Antibody Mutations Against an EthD Domain-Containing Protein

Target, an EthD domain-containing protein from Sphingopyxis macrogoltabida: MPNERGTVVIVSKLIVLSNPVEGKEDEFNKWYDQQHVPDIMRVPGVVGAQRFRGGAGTKSGVGSFRYLAIFDIESPEPGLVVDEIMRRSGTDEMPRSDAISSTRFAMLYEPIGNRLEKA

Starting antibody Fv, numbered sequentially along each chain: VH: EVQLQQSGAELVRPGSSVKISCKGSGYTFTYYYINWVKQRPGQGLEWIGQINSLYDITNYNGKFKGKATLTADKSSSTAYMQLSSLTSEDSAVYFCASIRYQLYTIESFWGQGTSVTVSS VL: DIVLTQSPASLTVSLGQRATISCRASESVDDYGFTFLHWYQQKPGQPPKLLIYRASNLASGIPARFSGSGSRTDFTLTINPVEADDVATYYCQQDLGYPFTFGGGTKLEIK

Backbone model:
Amino acid sequence: MPNERGTVVIVSKLIVLSNPVEGKEDEFNKWYDQQHVPDIMRVPGVVGAQRFRGGAGTKSGVGSFRYLAIFDIESPEPGLVVDEIMRRSGTDEMPRSDAISSTRFAMLYEPIGNRLEKA
Amino acid sequence: EVQLQQSGAELVRPGSSVKISCKGSGYTFTYYYINWVKQRPGQGLEWIGQINSLYDITNYNGKFKGKATLTADKSSSTAYMQLSSLTSEDSAVYFCASIRYQLYTIESFWGQGTSVTVSS
Amino acid sequence: DIVLTQSPASLTVSLGQRATISCRASESVDDYGFTFLHWYQQKPGQPPKLLIYRASNLASGIPARFSGSGSRTDFTLTINPVEADDVATYYCQQDLGYPFTFGGGTKLEIK
């Protein structure tokens, strides 16, 4: 019997670029680290998270972004995981802070090669 | 062939319950949210809630919390909506819709609708 | 709740003319570089059918005479040229925030 479950577990990256509201950077980082990341980690299919500072955007013409978050998604349907993250945002399950600016972007990437490590 | 087939019309008494089924075929049922939408005669559309069976996620419109209960059986690719404590306000056509949310695209398939009439 | 207000409530046009339907959201339905506003067509006795997703993208199988535009709070569905098969009620719908909401609908008729 062929495998009727055509499910392939996809290890994907959700890339989130964001800025604090001017003057609220400490509040932004506290909320992001203590509230937002833990909330996102509770979404089924999210298996990792890491935050970065440096702000460079991934698209030409996109403004300056001070912060990057990368979320690791392990799912046969990564789009469903990303959708759930976006729909929880601003709810009691995932409260949003006034310290995050509306200038924010998300992008979803799938791997096209193996992760290489130096021996 | 992609299909979303709903159970037949219901004529029920006030205070009773009804359970509507919504069976998907021809696609990967677990990749979609099954959404439920109410439409009273001659009126617009009202979102009741959604369920996904890949991760057993349910989301309700607060107006229907306590009225509607959403379940799904992934082995039979069937979603259910139970409506409880029926009143005349619950008389409507109820649609299920299978919606696949992807970051850049959306796919949508709708059932034919199930008429529920609450009459004493 | 995000309220969607459609105008006009009904619209009568001649075959071959342009129909324009407006949807206004009570708050922005844009986030993370995406727009969470969609258009549905519902013909009498039928379920809704997706026409336009994310403000401006044609759904699979939808003719190019349907188009959508707008962002944030102000959105437009355009049908050009209008054909007899287009007699229906048109709804905008948002799925940025719970509960998901529909506009009140615009009934299109052909004179």

All structures and outcomes here are computed predictions, and none has been tested by experiment.

Round 1. Problem: Heavy-chain Y33 hydrogen-bonds to target E84 and lies against L80, L54 contacts target P76 and L80, and Y104 grazes target M107 and L108. Is the Y33L/L54V/Y104R variant a predicted improvement? Solution: No, it's a large step backward, and the starting design remains the parent. No reliable binding mode emerges. Leucine cannot make the hydrogen bond, which may matter, but the three effects cannot be separated.

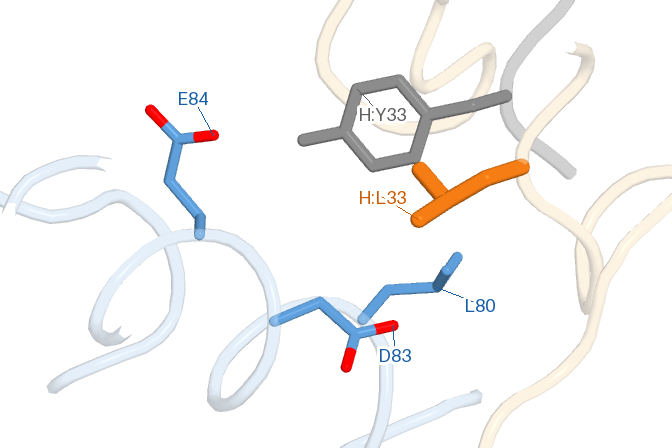
Heavy-chain Y33L near target L80, D83 and E84, with the old side chain gray, the new one orange and target residues blue. The close-ups each come from a single predicted structure, whose polar contacts are dashed; the discussion ignores those that don't recur across predictions.

Round 2. Problem: Heavy-chain Y55 contacts target P44 and V81 and hydrogen-bonds to S75. Light-chain D31 forms salt bridges with target R96 and R104, and F36 contacts target M86. Do Y55E, D31N and F36Y reduce predicted affinity? Solution: Yes, it seems to fall sharply, so the parent stays. The antibody's placement becomes uncertain. Losing an aromatic ring and the charge that paired with two arginines could both contribute.

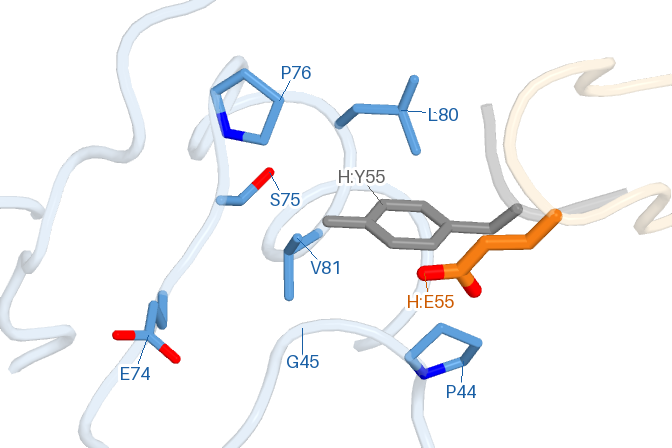
Heavy-chain Y55E, laid onto the parent's pose, near target P44, S75 and V81.

Round 3. Problem: Heavy-chain L103, in CDR-H3, rests against target M107. Tell me if L103F compromises modelled binding. Solution: No, binding looks intact but no better, and the parent is unchanged. The ring contacts target L108 instead, apparently trading one hydrophobic contact for another.

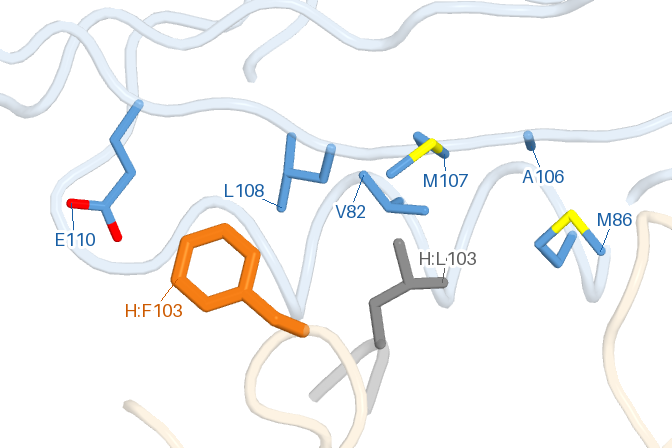
Heavy-chain L103F near target M107 and L108.

Round 4. Problem: Light-chain Y98, in CDR-L3, lies against R87 on a target helix. Is Y98R a predicted improvement over the parent? Solution: Yes, an improvement, and it becomes the parent. The arginine keeps that contact and adds a salt bridge to target E84, which probably outweighs the repulsion from nearby R87.

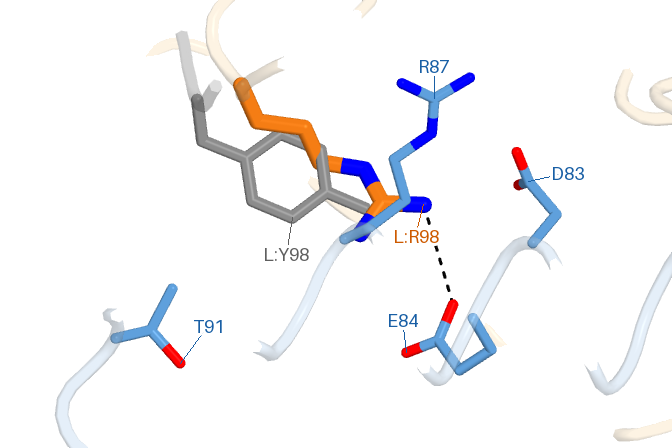
Light-chain Y98R near target E84 and R87.

Round 5. Problem: Heavy-chain I57 contacts target E84, heavy-chain L103 now touches target A106 and M107, and light-chain F34 grazes A106. Do I57L, L103F and F34L reduce predicted affinity? Solution: No, affinity seems to increase, and all three carry forward. L57 keeps the E84 contact, F103 adds target V82 and L108, and L34 has no steady partner. Broader hydrophobic packing may help, but L103F alone was neutral in the earlier parent, so no single mutation earns the credit.

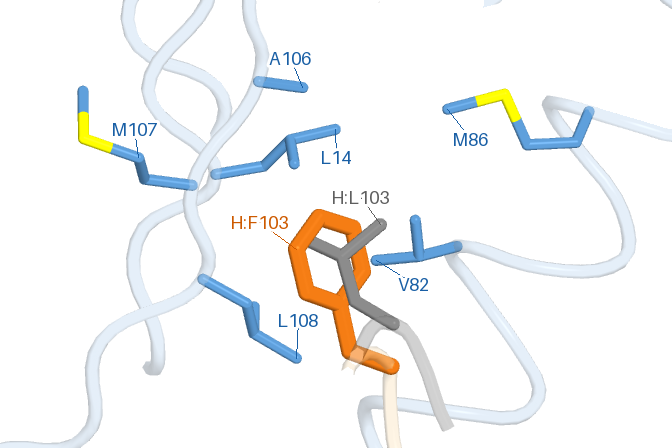
Heavy-chain L103F near target V82, A106, M107 and L108.

Round 6. Problem: Heavy-chain T28 and Y32 in CDR-H1, and I99 in CDR-H3, make no steady target contact. Tell me if T28D, Y32A and I99T compromise modelled binding. Solution: They don't; they strengthen it and join the parent. Only T99 reaches the target, brushing L80, but the antibody shifts. Heavy-chain Y101 gains a backbone hydrogen bond to target E77 and contacts with G79 and L80, while heavy-chain N52, L54 and Y55 leave L80. The smaller side chains may let the loops settle differently.

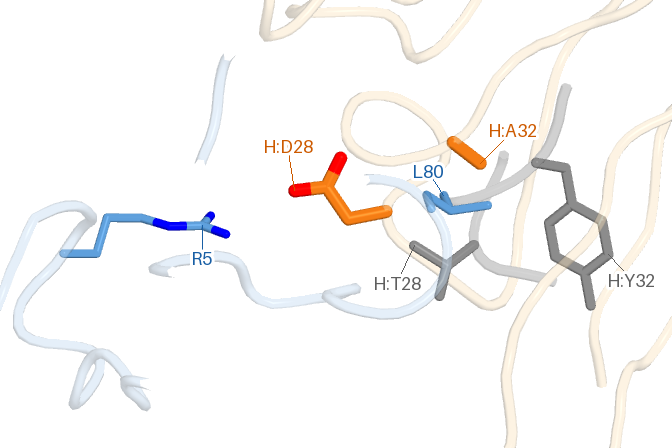
Heavy-chain T28D and Y32A, with target R5 and L80.

Round 7. Problem: Light-chain R98 pairs with target E84 while lying against the like-charged R87. Is R98E a predicted improvement? Solution: No, it's a large step backward, and R98 stays. Glutamate touches R87 but forms no salt bridge, and it probably repels E84. The antibody moves, costing light-chain D95 its packing and backbone hydrogen bond with R87.

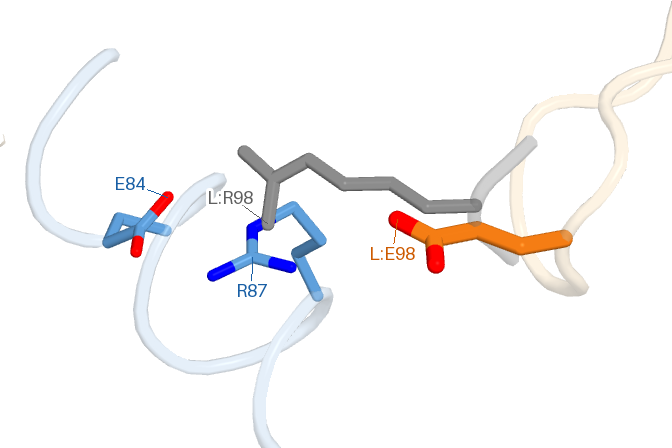
Light-chain R98E near target E84 and R87.

Round 8. Problem: Light-chain L34, in CDR-L1, now rests on target M86. Does L34I reduce predicted affinity? Solution: No, affinity seems steady, and the parent keeps leucine. Isoleucine only skims target V82, M86 and A106, suggesting that a snug fit here is not essential.

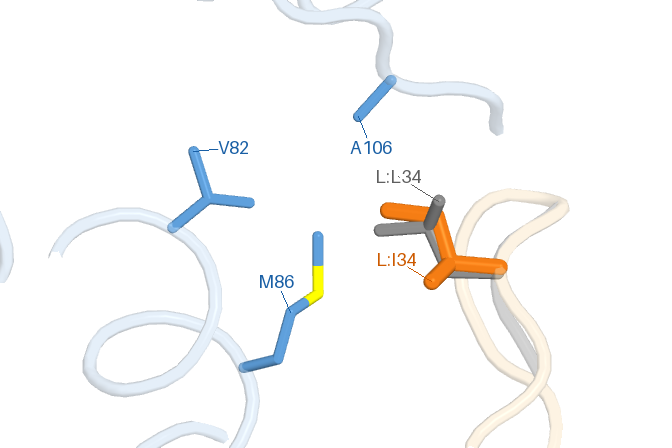
Light-chain L34I near target V82, M86 and A106.

Round 9. Problem: Light-chain F100, in CDR-L3, sits against target R87. Tell me if F100Y compromises modelled binding. Solution: Yes, severely, so F100 stays. Tyrosine holds no steady contact, and the antibody shifts. Light-chain D31 loses its salt bridge to target R96, and light-chain L34 and F36 leave target M86. There may be no room for the added hydroxyl.

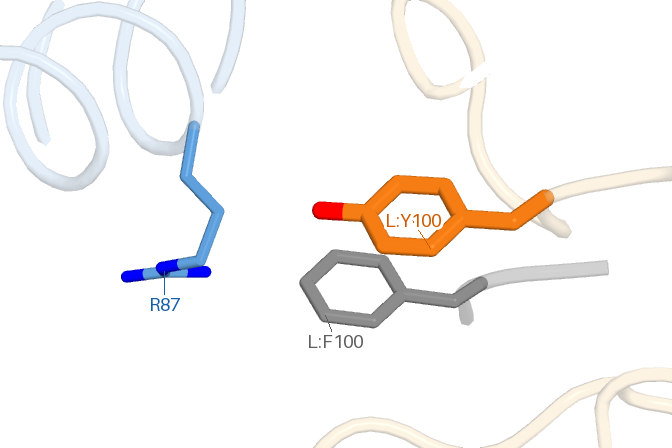
Light-chain F100Y near target R87.

Round 10. Problem: Heavy-chain A32 has no steady target contact, heavy-chain L57 grazes target P44, E84 and R88, and light-chain L34 contacts target M86. Is the triple reversion A32Y/L57I/L34F a predicted improvement? Solution: No, it's a large step backward, and the parent stands. Y32 finds no partner, I57 brushes target E84 and R87, and F34 only skims A106. The antibody shifts, breaking the backbone hydrogen bonds from heavy-chain Y101 to target E77 and light-chain D95 to R87. Light-chain R54 also loses its salt bridge to target D83. The restored rings may crowd the loops, though neither is tested alone.

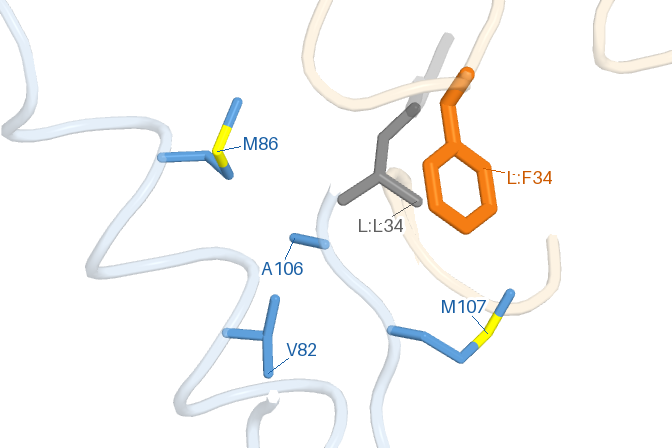
Light-chain L34F near target M86 and A106.

Round 11. Problem: Heavy-chain F103 now contacts target E110, and light-chain F100 contacts target R87. Light-chain Y32 nestles among target V16, M86, R104, F105 and A106, with a backbone-to-backbone hydrogen bond to A106. Do F103R, Y32W and F100D reduce predicted affinity? Solution: Yes, it seems to drop steeply, and none is kept. R103 gains a salt bridge to E110 and W32 preserves the tyrosine's contacts, but D100 loses R87 and the antibody shifts. Given round 9, F100D is a plausible but unproven cause.

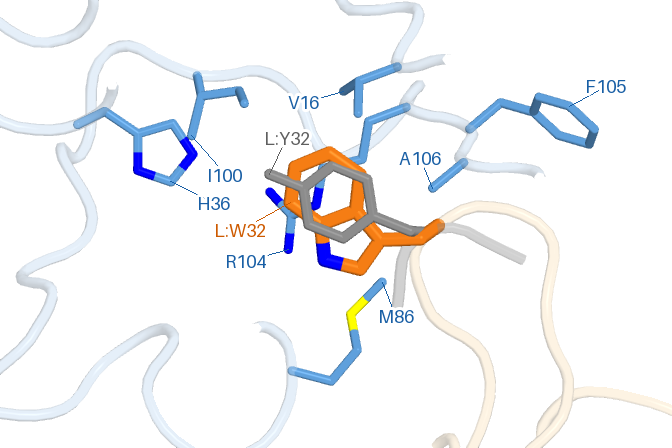
Light-chain Y32W near target V16, M86, R104, F105 and A106.

Round 12. Problem: Light-chain R98 still pairs with target E84 and touches R87. Tell me if the reversion R98Y compromises modelled binding. Solution: Yes, binding is heavily compromised, so arginine remains. Tyrosine retains only the R87 contact. Together with rounds 4 and 7, this points to the E84 salt bridge as the source of arginine's advantage.

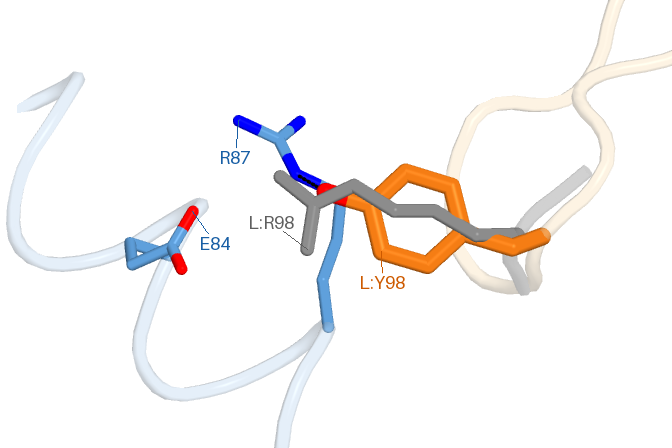
Light-chain R98Y near target E84 and R87.

Round 13. Problem: Light-chain D30, in CDR-L1, has no steady target contact. Is D30S a predicted improvement? Solution: Yes, an improvement, and it enters the parent. Serine has no steady contact either, so the contacts do not explain the gain.

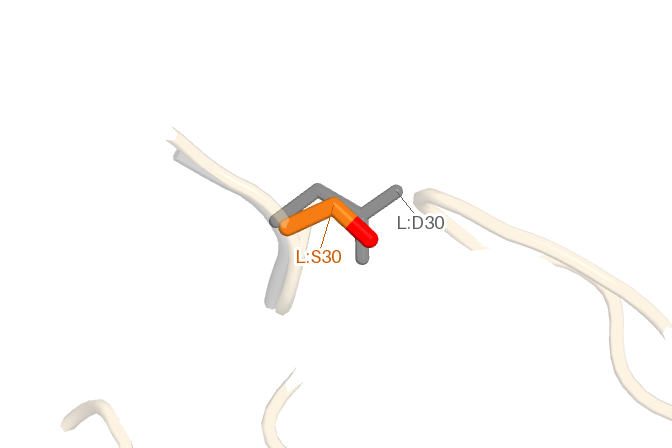
Light-chain D30S, with no target residue close enough to draw.

Round 14. Problem: Light-chain F100 continues to lie against target R87. Does F100W reduce predicted affinity? Solution: Yes, it seems to decrease greatly, and the parent is retained. Tryptophan still touches R87, but light-chain D95 no longer packs against that residue. With tyrosine and aspartate also faring poorly, the site seems to need a nonpolar ring of phenylalanine's size.

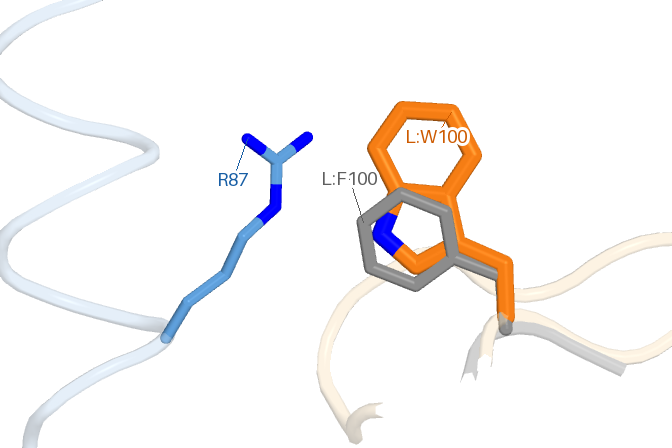
Light-chain F100W near target R87.

Round 15. Problem: Heavy-chain Y55 contacts target P44 and hydrogen-bonds to S75. Heavy-chain Y101 lies along target G79, L80 and D83, hydrogen-bonding to D83 and, through the backbone, to E77. Light-chain G33 grazes target R104 and F105. Tell me if Y55D, Y101K and G33V compromise modelled binding. Solution: Yes, severely, and the parent stays. No dependable placement is found. Losing two well-engaged tyrosines could be responsible, as could stiffening CDR-L1 by replacing its glycine.

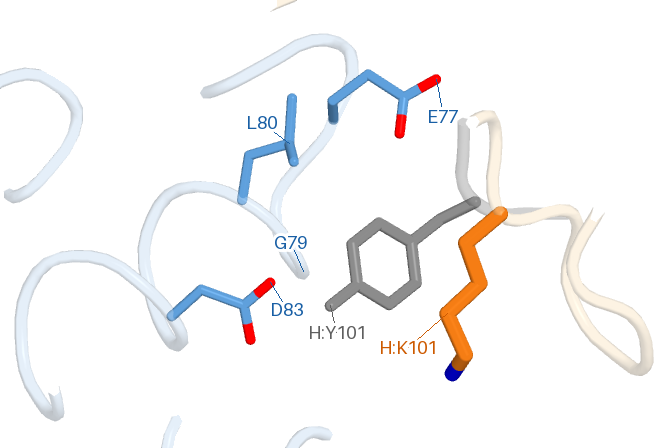
Heavy-chain Y101K, laid onto the parent's pose, near target E77, G79, L80 and D83.

The best design is the round 13 parent, predicted to bind far better than the start through a confidently modelled interface. It carries heavy-chain T28D, Y32A, I57L, I99T and L103F, and light-chain D30S, F34L and Y98R.

Final sequence: VH: EVQLQQSGAELVRPGSSVKISCKGSGYDFTYAYINWVKQRPGQGLEWIGQINSLYDLTNYNGKFKGKATLTADKSSSTAYMQLSSLTSEDSAVYFCASTRYQFYTIESFWGQGTSVTVSS VL: DIVLTQSPASLTVSLGQRATISCRASESVSDYGLTFLHWYQQKPGQPPKLLIYRASNLASGIPARFSGSGSRTDFTLTINPVEADDVATYYCQQDLGRPFTFGGGTKLEIK

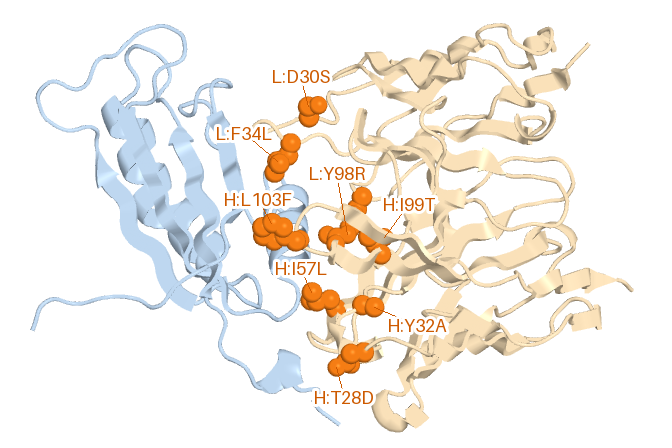
The final complex, with the target pale blue, the antibody pale orange and the mutated side chains as orange spheres.

What does this target want? The predictions favor a binder that grips the helix running from target G79 to R88. The clearest preferences are on the light chain: arginine at 98 to pair with target E84, and phenylalanine at 100 against target R87. Light-chain D95 and R54 add salt bridges to target R87 and D83, while heavy-chain Y33 and Y101 hydrogen-bond to target E84 and D83.

Beside the helix, the models favor an aromatic residue at light-chain 32 against the target's R104–A106 strand, aspartate at light-chain 31 for target R96 and R104, and tyrosine at heavy-chain 55 by target P44 and S75, though these are changed only in combinations. Light-chain 34, near target M86, accepts leucine or isoleucine, and light-chain 30 does better with serine than aspartate.

The predictions argue against glutamate or tyrosine at light-chain 98, against enlarging light-chain F100 or making it polar, and, less certainly, against replacing heavy-chain Y33, Y55 or Y101.